Client: The target is the lysozyme inhibitor LprI N-terminal domain-containing protein from Nitrobacteraceae.

Target sequence, possibly a single domain: MVFLIVILPIAPAQAMSRYVAVSAGSFFAAAARCEEQNLITPGQAEYLLRALDPYLSKSDKENMATGDAHGKKNSQVFVEAEKKWVSFTPDATSCYRVQGVLDDYRAQLGE

Starting nanobody: DVQLVESGGGLVQPGGSLRLSCAASGFTFSTYTMGWFRQAPGKEREFIGAIRPFTDRTYYAISERGRFTISRDNSKNTLYLQMNSLRPEDTAVYYCAAAERLFIFIDYPKVYDYWGQGTLVTVSS

The predicted pose of the binder on its target:
Amino acid sequence: MVFLIVILPIAPAQAMSRYVAVSAGSFFAAAARCEEQNLITPGQAEYLLRALDPYLSKSDKENMATGDAHGKKNSQVFVEAEKKWVSFTPDATSCYRVQGVLDDYRAQLGE
Amino acid sequence: DVQLVESGGGLVQPGGSLRLSCAASGFTFSTYTMGWFRQAPGKEREFIGAIRPFTDRTYYAISERGRFTISRDNSKNTLYLQMNSLRPEDTAVYYCAAAERLFIFIDYPKVYDYWGQGTLVTVSS
Repeated sequence: MVFLIVILPIAPAQAMSRYVAVSAGSFFAAAARCEEQNLITPGQAEYLLRALDPYLSKSDKENMATGDAHGKKNSQVFVEAEKKWVSFTPDATSCYRVQGVLDDYRAQLGE
Repeated sequence: DVQLVESGGGLVQPGGSLRLSCAASGFTFSTYTMGWFRQAPGKEREFIGAIRPFTDRTYYAISERGRFTISRDNSKNTLYLQMNSLRPEDTAVYYCAAAERLFIFIDYPKVYDYWGQGTLVTVSS
């Protein structure tokens, strides 16, 4: 099971591809921008990162950091299916989508 | 083998209503994001809306807000599109699509893993 941003395969999962990890990092950059604007529930992105940490390899974390830095600097999210950076402006519409991803992942984990 | 099969298309008068179904098989329907797209002749495929798997949160293209309703029935592995107040501009082939991943850009066709063959909707007097 794979999310656009981050779904880790269940252990004993393999490391994420570079594109998936960069995309995941850029999603967390977008979530941080939405949280700064009070457009998503605070703490949900951090909770998700903590839940994922046991499954992240060193290379996953490095690639996620690259995506986070690029996303924050350029206001972009990496779409791995397109292998392209896409503009992300934190507003009611875009952050509703971000909140939806966080909520759905939390519902999945609550099972 | 994954299959998505749309049904319920046909000819309808302007102002009328139509309900499309998308029967899914070959994957765990309840865990996939499901989307509806349409394509009119000579135009690019257009996003209509989507429904997420775990919260059932729905998203609609701004142009379609208020006229169309997406729903799913996990017990029947079926996705629905209720279309009301139909206009000639709604004439198109309607496609359902399925994506395993949760993603921000639910309106990007390329993030969807599986597609149906489509059902034709014609809105005409």

Consultant: All structures and binding outcomes here are computational predictions, and none has been measured.

Client: Numbering each chain sequentially, what does R57->L in the nanobody's CDR2 do?

Consultant: It is predicted to weaken binding. Neither version has a reliable placement on the target, so contacts cannot explain why. The starting design remains the incumbent.

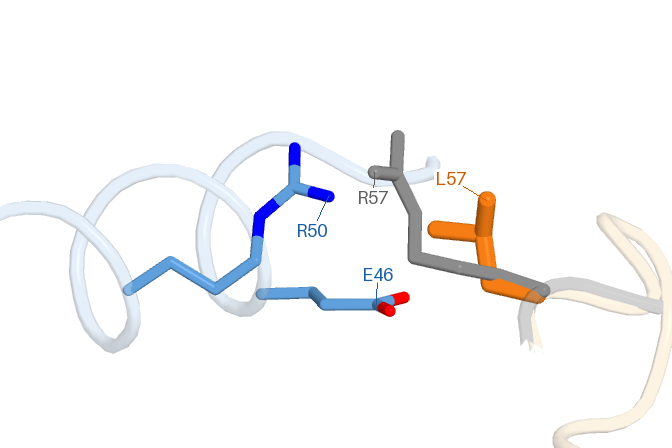
R57->L near target E46 and R50, with the old binder laid onto the new pose; the old side chain is gray, the new one orange and target residues blue. Dashes in these pictures mark polar contacts in a single prediction; the text counts only contacts that most of the models share.

Client: What about F103->S in CDR3?

Consultant: Predicted binding is stronger, and the replacement is kept. The nanobody now takes a well-defined position, although S103 only grazes target V101. The benefit may come from shedding bulk, since serine adds so little contact.

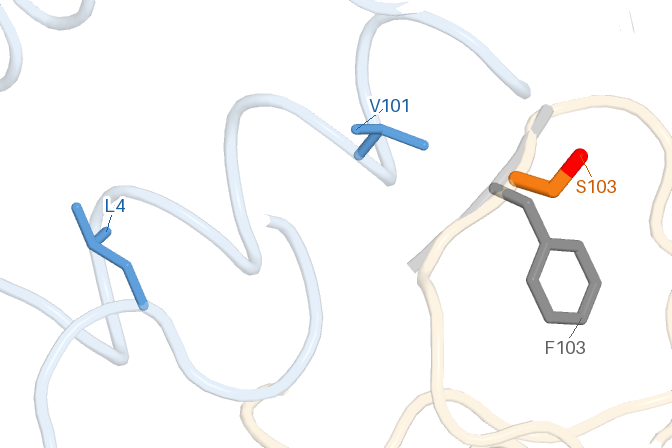
F103->S beside target L4 and V101.

Client: How does R57->F fare on that design?

Consultant: It is predicted to impair binding severely, so R57 stays. The arginine forms a salt bridge with target D103, lies against target Y96 and G100, and hydrogen-bonds to that tyrosine. Phenylalanine can supply neither polar interaction, which may be why the variant has no dependable pose.

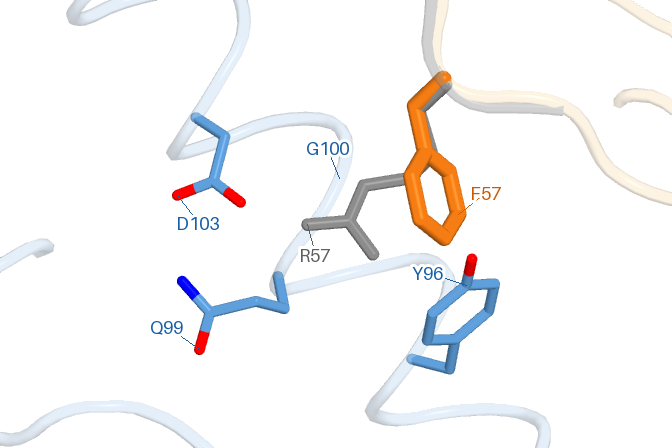
R57->F laid onto the earlier design's pose, with target Y96, Q99, G100 and D103.

Client: And Y108->R in CDR3?

Consultant: This is predicted to strengthen binding and gives a new incumbent. Tyrosine simply rests against target E82, whereas arginine adds a salt bridge to it and reaches target V86. That pairing seems to outweigh the nearby positive charge of target K84. Elsewhere, binder R52 gains contact with target G100, and binder R57 loses its hydrogen bond to target Y96.

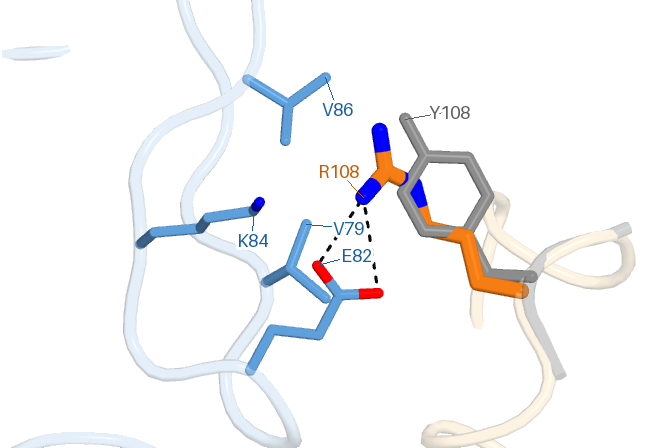
Y108->R among target V79, E82, K84 and V86.

Client: What happens with L102->P and D107->E together in CDR3?

Consultant: Predicted binding is weaker, and neither is kept. In the incumbent, L102 sits against target D104 and Y105, while D107 forms a salt bridge with target R97. The variant docks differently: P102 meets target I40 and Q99 and makes a backbone hydrogen bond with target T41, while E107 pairs with target R106. Proline may reshape the loop, but the two effects cannot be separated.

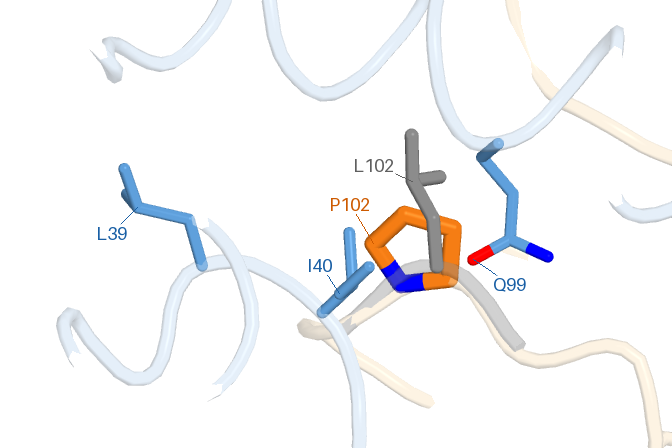
L102->P with target L39, I40 and Q99, the old binder laid onto the new pose.

Client: Suppose S103->F restores the phenylalanine, now alongside binder R108?

Consultant: That is predicted to weaken binding, so serine stays. Either residue only brushes target V101. Binder R57 regains its hydrogen bond to target Y96 and binder R101 meets target I5, but binder I104 loses its backbone hydrogen bond to target R97. Position 103 may therefore act through the seating of its neighbors.

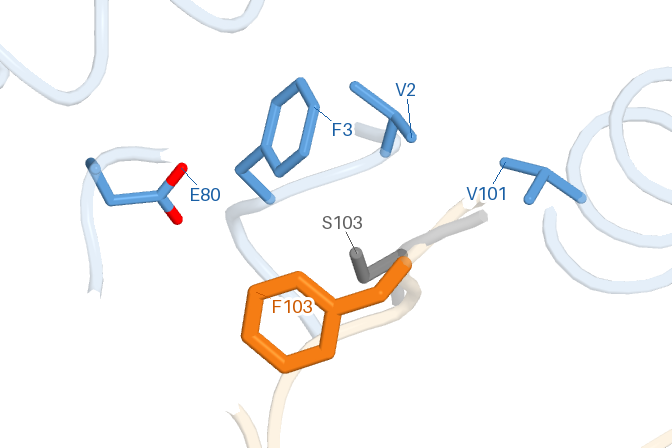
S103->F with target V2, F3, E80 and V101.

Client: What does R57->F do in the current incumbent?

Consultant: Predicted binding is again far weaker, and the replacement is dropped. Arginine has no hydrogen bond to target Y96 here, yet the variant still has no reliable placement. That points to its salt bridge with target D103, or its fit against target Y96 and G100.

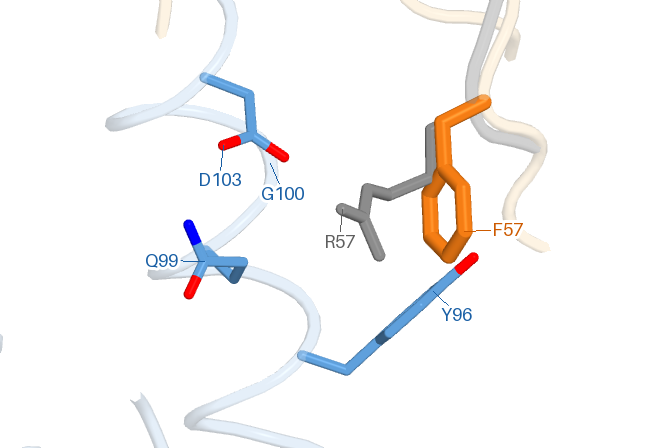
R57->F superimposed on the earlier design's pose, near target Y96, Q99, G100 and D103.

Client: How about P53->Y in CDR2?

Consultant: It is predicted to impair binding greatly, so proline remains. P53 makes only glancing contact with target D104, but with tyrosine no convincing pose emerges. Proline may hold the loop's shape, or the large ring may not fit.

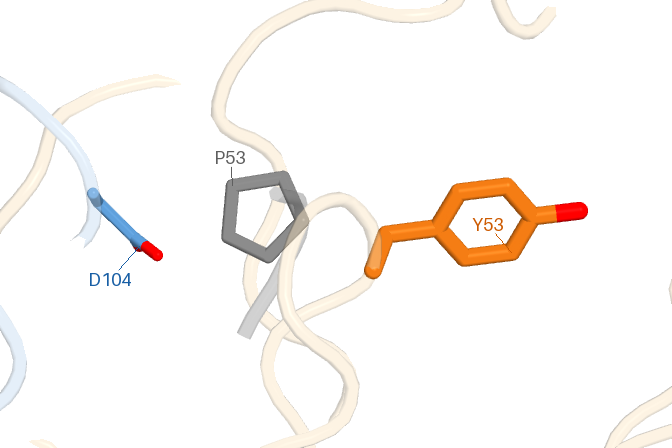
P53->Y beside target D104.

Client: And R57->T?

Consultant: Predicted binding is much weaker, and the incumbent stands. The variant cannot be placed with confidence. Threonine is polar but short and uncharged, so it probably cannot both lie along target Y96 and G100 and engage target D103 as arginine does.

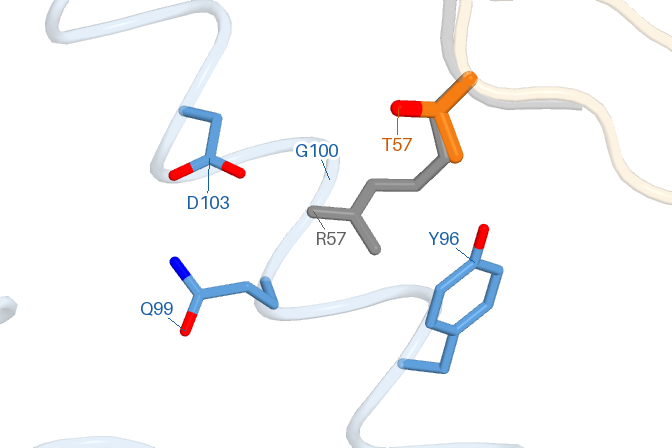
R57->T laid onto the earlier design's pose, with target Y96, Q99, G100 and D103.

Client: This round combines D56->S in CDR2 with E100->V in CDR3. What follows?

Consultant: The pair is predicted to improve binding, and both carry forward. D56 has no consistent contact, while S56 grazes target D104. E100 only brushes target V6, while V100 nestles against target I5. Binder R52 also loses its contact with target G100. Less negative charge near an aspartate could help, as could a nonpolar partner for isoleucine, but neither replacement is tested alone.

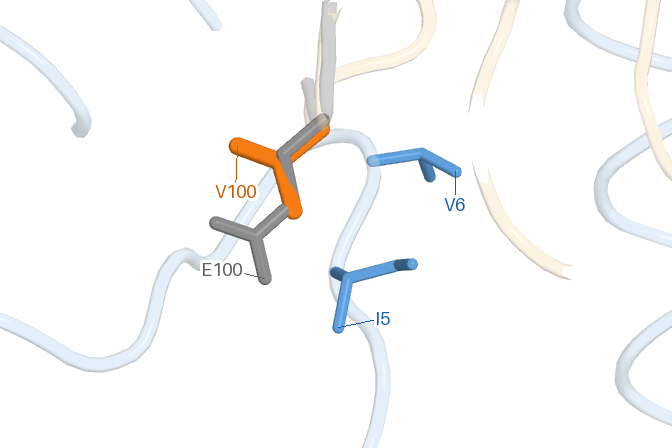
E100->V beside target I5 and V6.

Client: What does R52->A in CDR2 do?

Consultant: Predicted binding is stronger, making this the incumbent. Arginine presses against target D104, which alanine hardly reaches, but binder T58 gains a backbone hydrogen bond to target Y96. A smaller side chain may let the loop settle more favorably, even though arginine looks like a natural partner for aspartate.

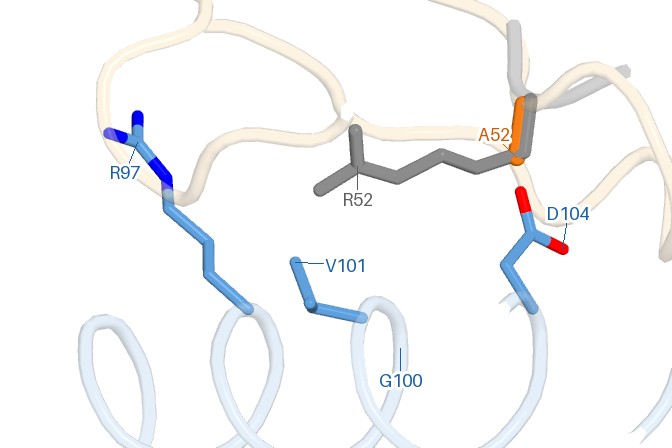
R52->A with target R97, G100, V101 and D104.

Client: And T31->Q in CDR1?

Consultant: Predicted binding is essentially unchanged, and threonine stays. T31 only skims target I5 and glutamine finds no lasting partner, so this position appears peripheral.

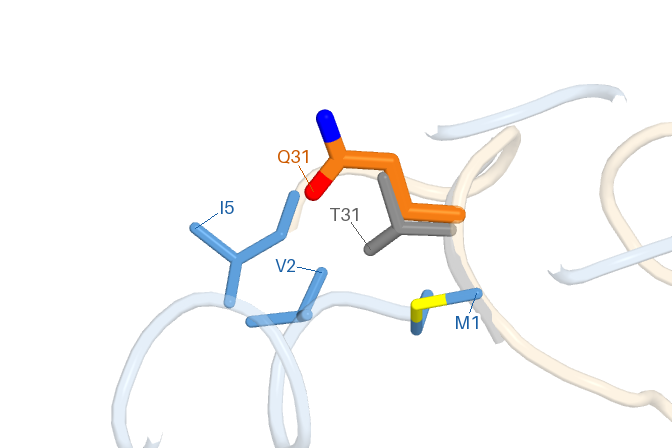
T31->Q near target M1, V2 and I5.

Client: How does D107->Y in CDR3 fare?

Consultant: It is predicted to weaken binding sharply and is discarded. Aspartate forms a salt bridge with target R97, whereas the tyrosine variant has no trustworthy pose. Losing the charge pair is a likely cause, though added bulk may contribute.

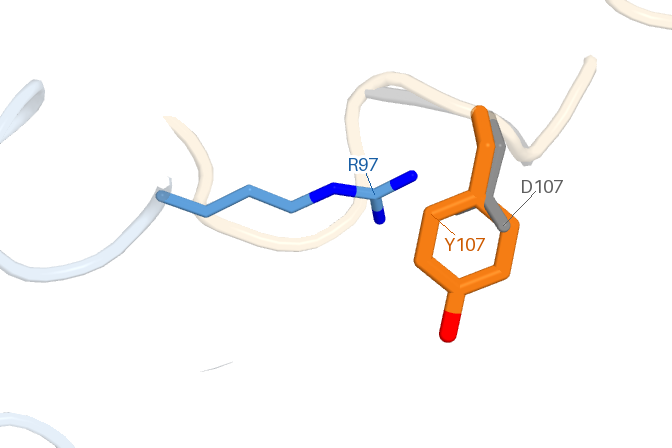
D107->Y laid onto the earlier design's pose, beside target R97.

Client: What about F54->V in CDR2 with I104->L in CDR3?

Consultant: Together they are predicted to impair binding, so neither is adopted. V54 keeps phenylalanine's contacts with target D104, A107 and Q108 and adds a backbone hydrogen bond to that aspartate. L104 retains target F88, R97 and V98, including the backbone bond, but trades target F27 for V77. A poorer nonpolar fit at either site is possible, though the contacts do not settle it.

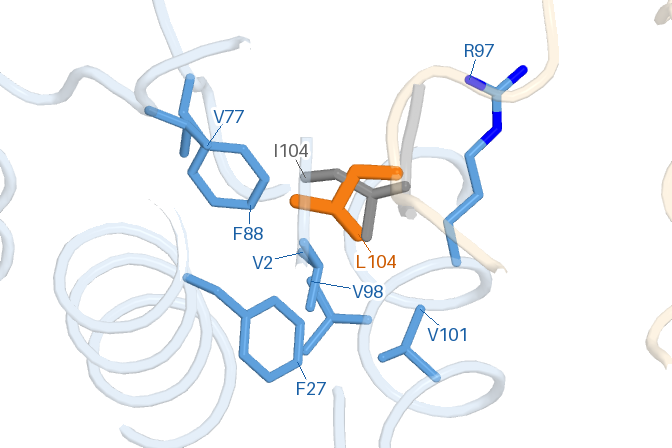
I104->L among target V2, F27, V77, F88, R97, V98 and V101.

Client: What is the outcome of P53->H?

Consultant: Predicted binding is far weaker, and proline is retained. In this incumbent P53 rests against target D104, while histidine holds no stable contact. Binder L102 and I104 gain contact with target V101, apparently without compensating. As with tyrosine, a bulky ring seems ill suited to this part of the loop.

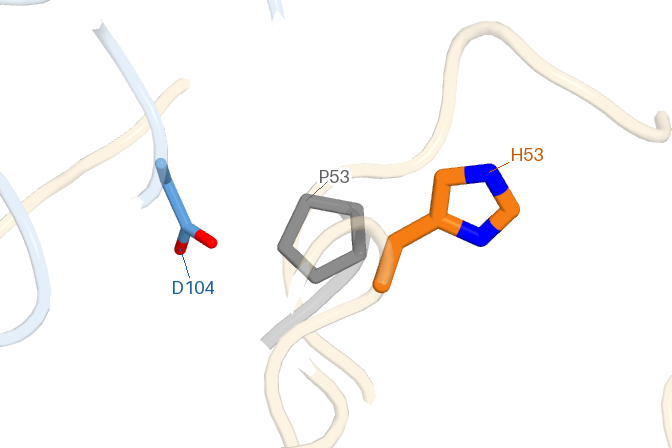
P53->H beside target D104.

Client: And S103->G?

Consultant: This replacement is predicted to weaken binding and is not kept. Glycine, like serine, scarcely meets target V101. Binder L102 gains contact with that valine, but binder T58 loses its backbone hydrogen bond to target Y96. Small size alone does not seem to be enough, perhaps because glycine makes the loop too flexible.

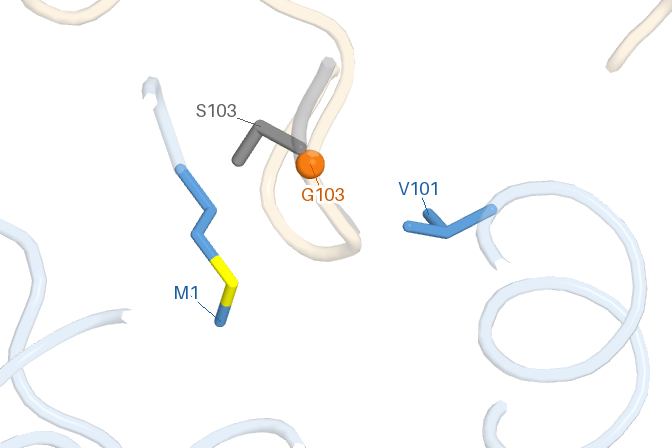
S103->G with target M1 and V101.

Client: What do F54->N in CDR2 and F105->M in CDR3 do together?

Consultant: Predicted binding is weaker, so both phenylalanines stay. N54 adds hydrogen bonds to target D104 and keeps target Q108, but loses target A107. M105 touches target V77 and V79, as F105 does, and binder L102 and I104 gain target V101. The extra bonds may not repay the lost aromatic surface, but neither replacement can be blamed individually.

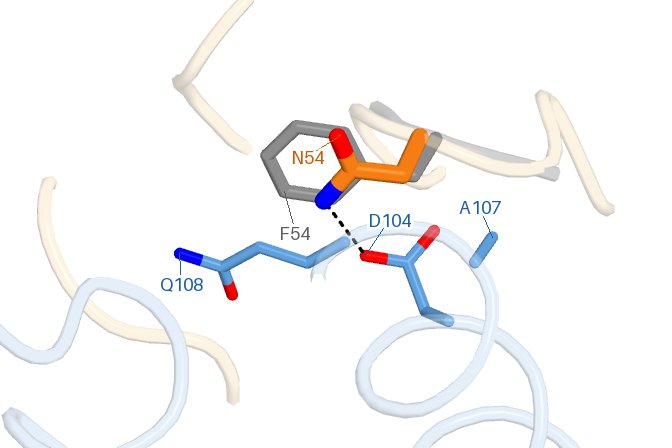
F54->N with target D104, A107 and Q108.

Client: How about P53->N?

Consultant: It is predicted to impair binding, and the incumbent holds. Asparagine has only a faint contact with target D104, where proline fits closely, and neighboring binder F54 loses target A107. The penalty is milder than with tyrosine or histidine, which suggests that both proline's compactness and its rigidity matter.

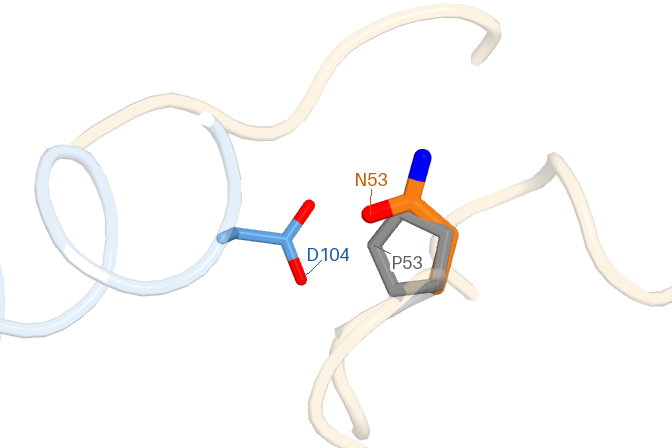
P53->N beside target D104.

Client: Which design comes out best overall?

Consultant: The one carrying R52->A, D56->S, E100->V, F103->S and Y108->R. Its predicted binding is far stronger than the starting design's, and its interface is modelled with confidence.

Its sequence: DVQLVESGGGLVQPGGSLRLSCAASGFTFSTYTMGWFRQAPGKEREFIGAIAPFTSRTYYAISERGRFTISRDNSKNTLYLQMNSLRPEDTAVYYCAAAVRLSIFIDRPKVYDYWGQGTLVTVSS

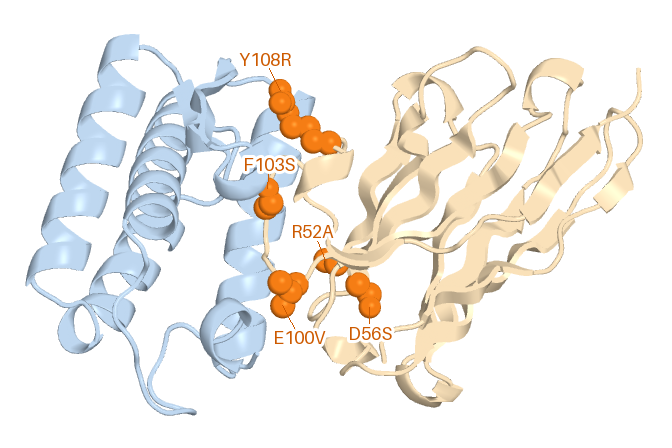
The whole final complex, with the target pale blue, the binder pale orange and side chains that differ from the start as orange spheres.

Client: What does this target want from a binder?

Consultant: The predictions favor an interface built from CDR2 and CDR3, with matched charges. Binder R57 pairs with target D103, binder D107 with target R97, binder R108 with target E82, and binder R101, which is never varied, with target E80.

They also favor substantial nonpolar side chains. Binder I104 sits against target F27, F88, R97 and V98, binder F105 against target V77 and V79, binder L102 against target D104 and Y105, and binder F54 against target D104, A107 and Q108. Binder T55 and T58 add hydrogen bonds to target D104 and Y96 respectively, and binder Y59 lies against target Y96 and R97.

Around those contacts, the preferred binder residues are compact: alanine at 52, proline at 53 and serine at 103, with S56 and V100 supported only as a pair. The predictions argue most strongly against removing the charge at binder 57 or 107 and against an aromatic ring at 53. They also disfavor asparagine at 53, phenylalanine or glycine at 103, and the paired replacements tried at 102 and 107, 54 and 104, and 54 and 105, even where these add hydrogen bonds.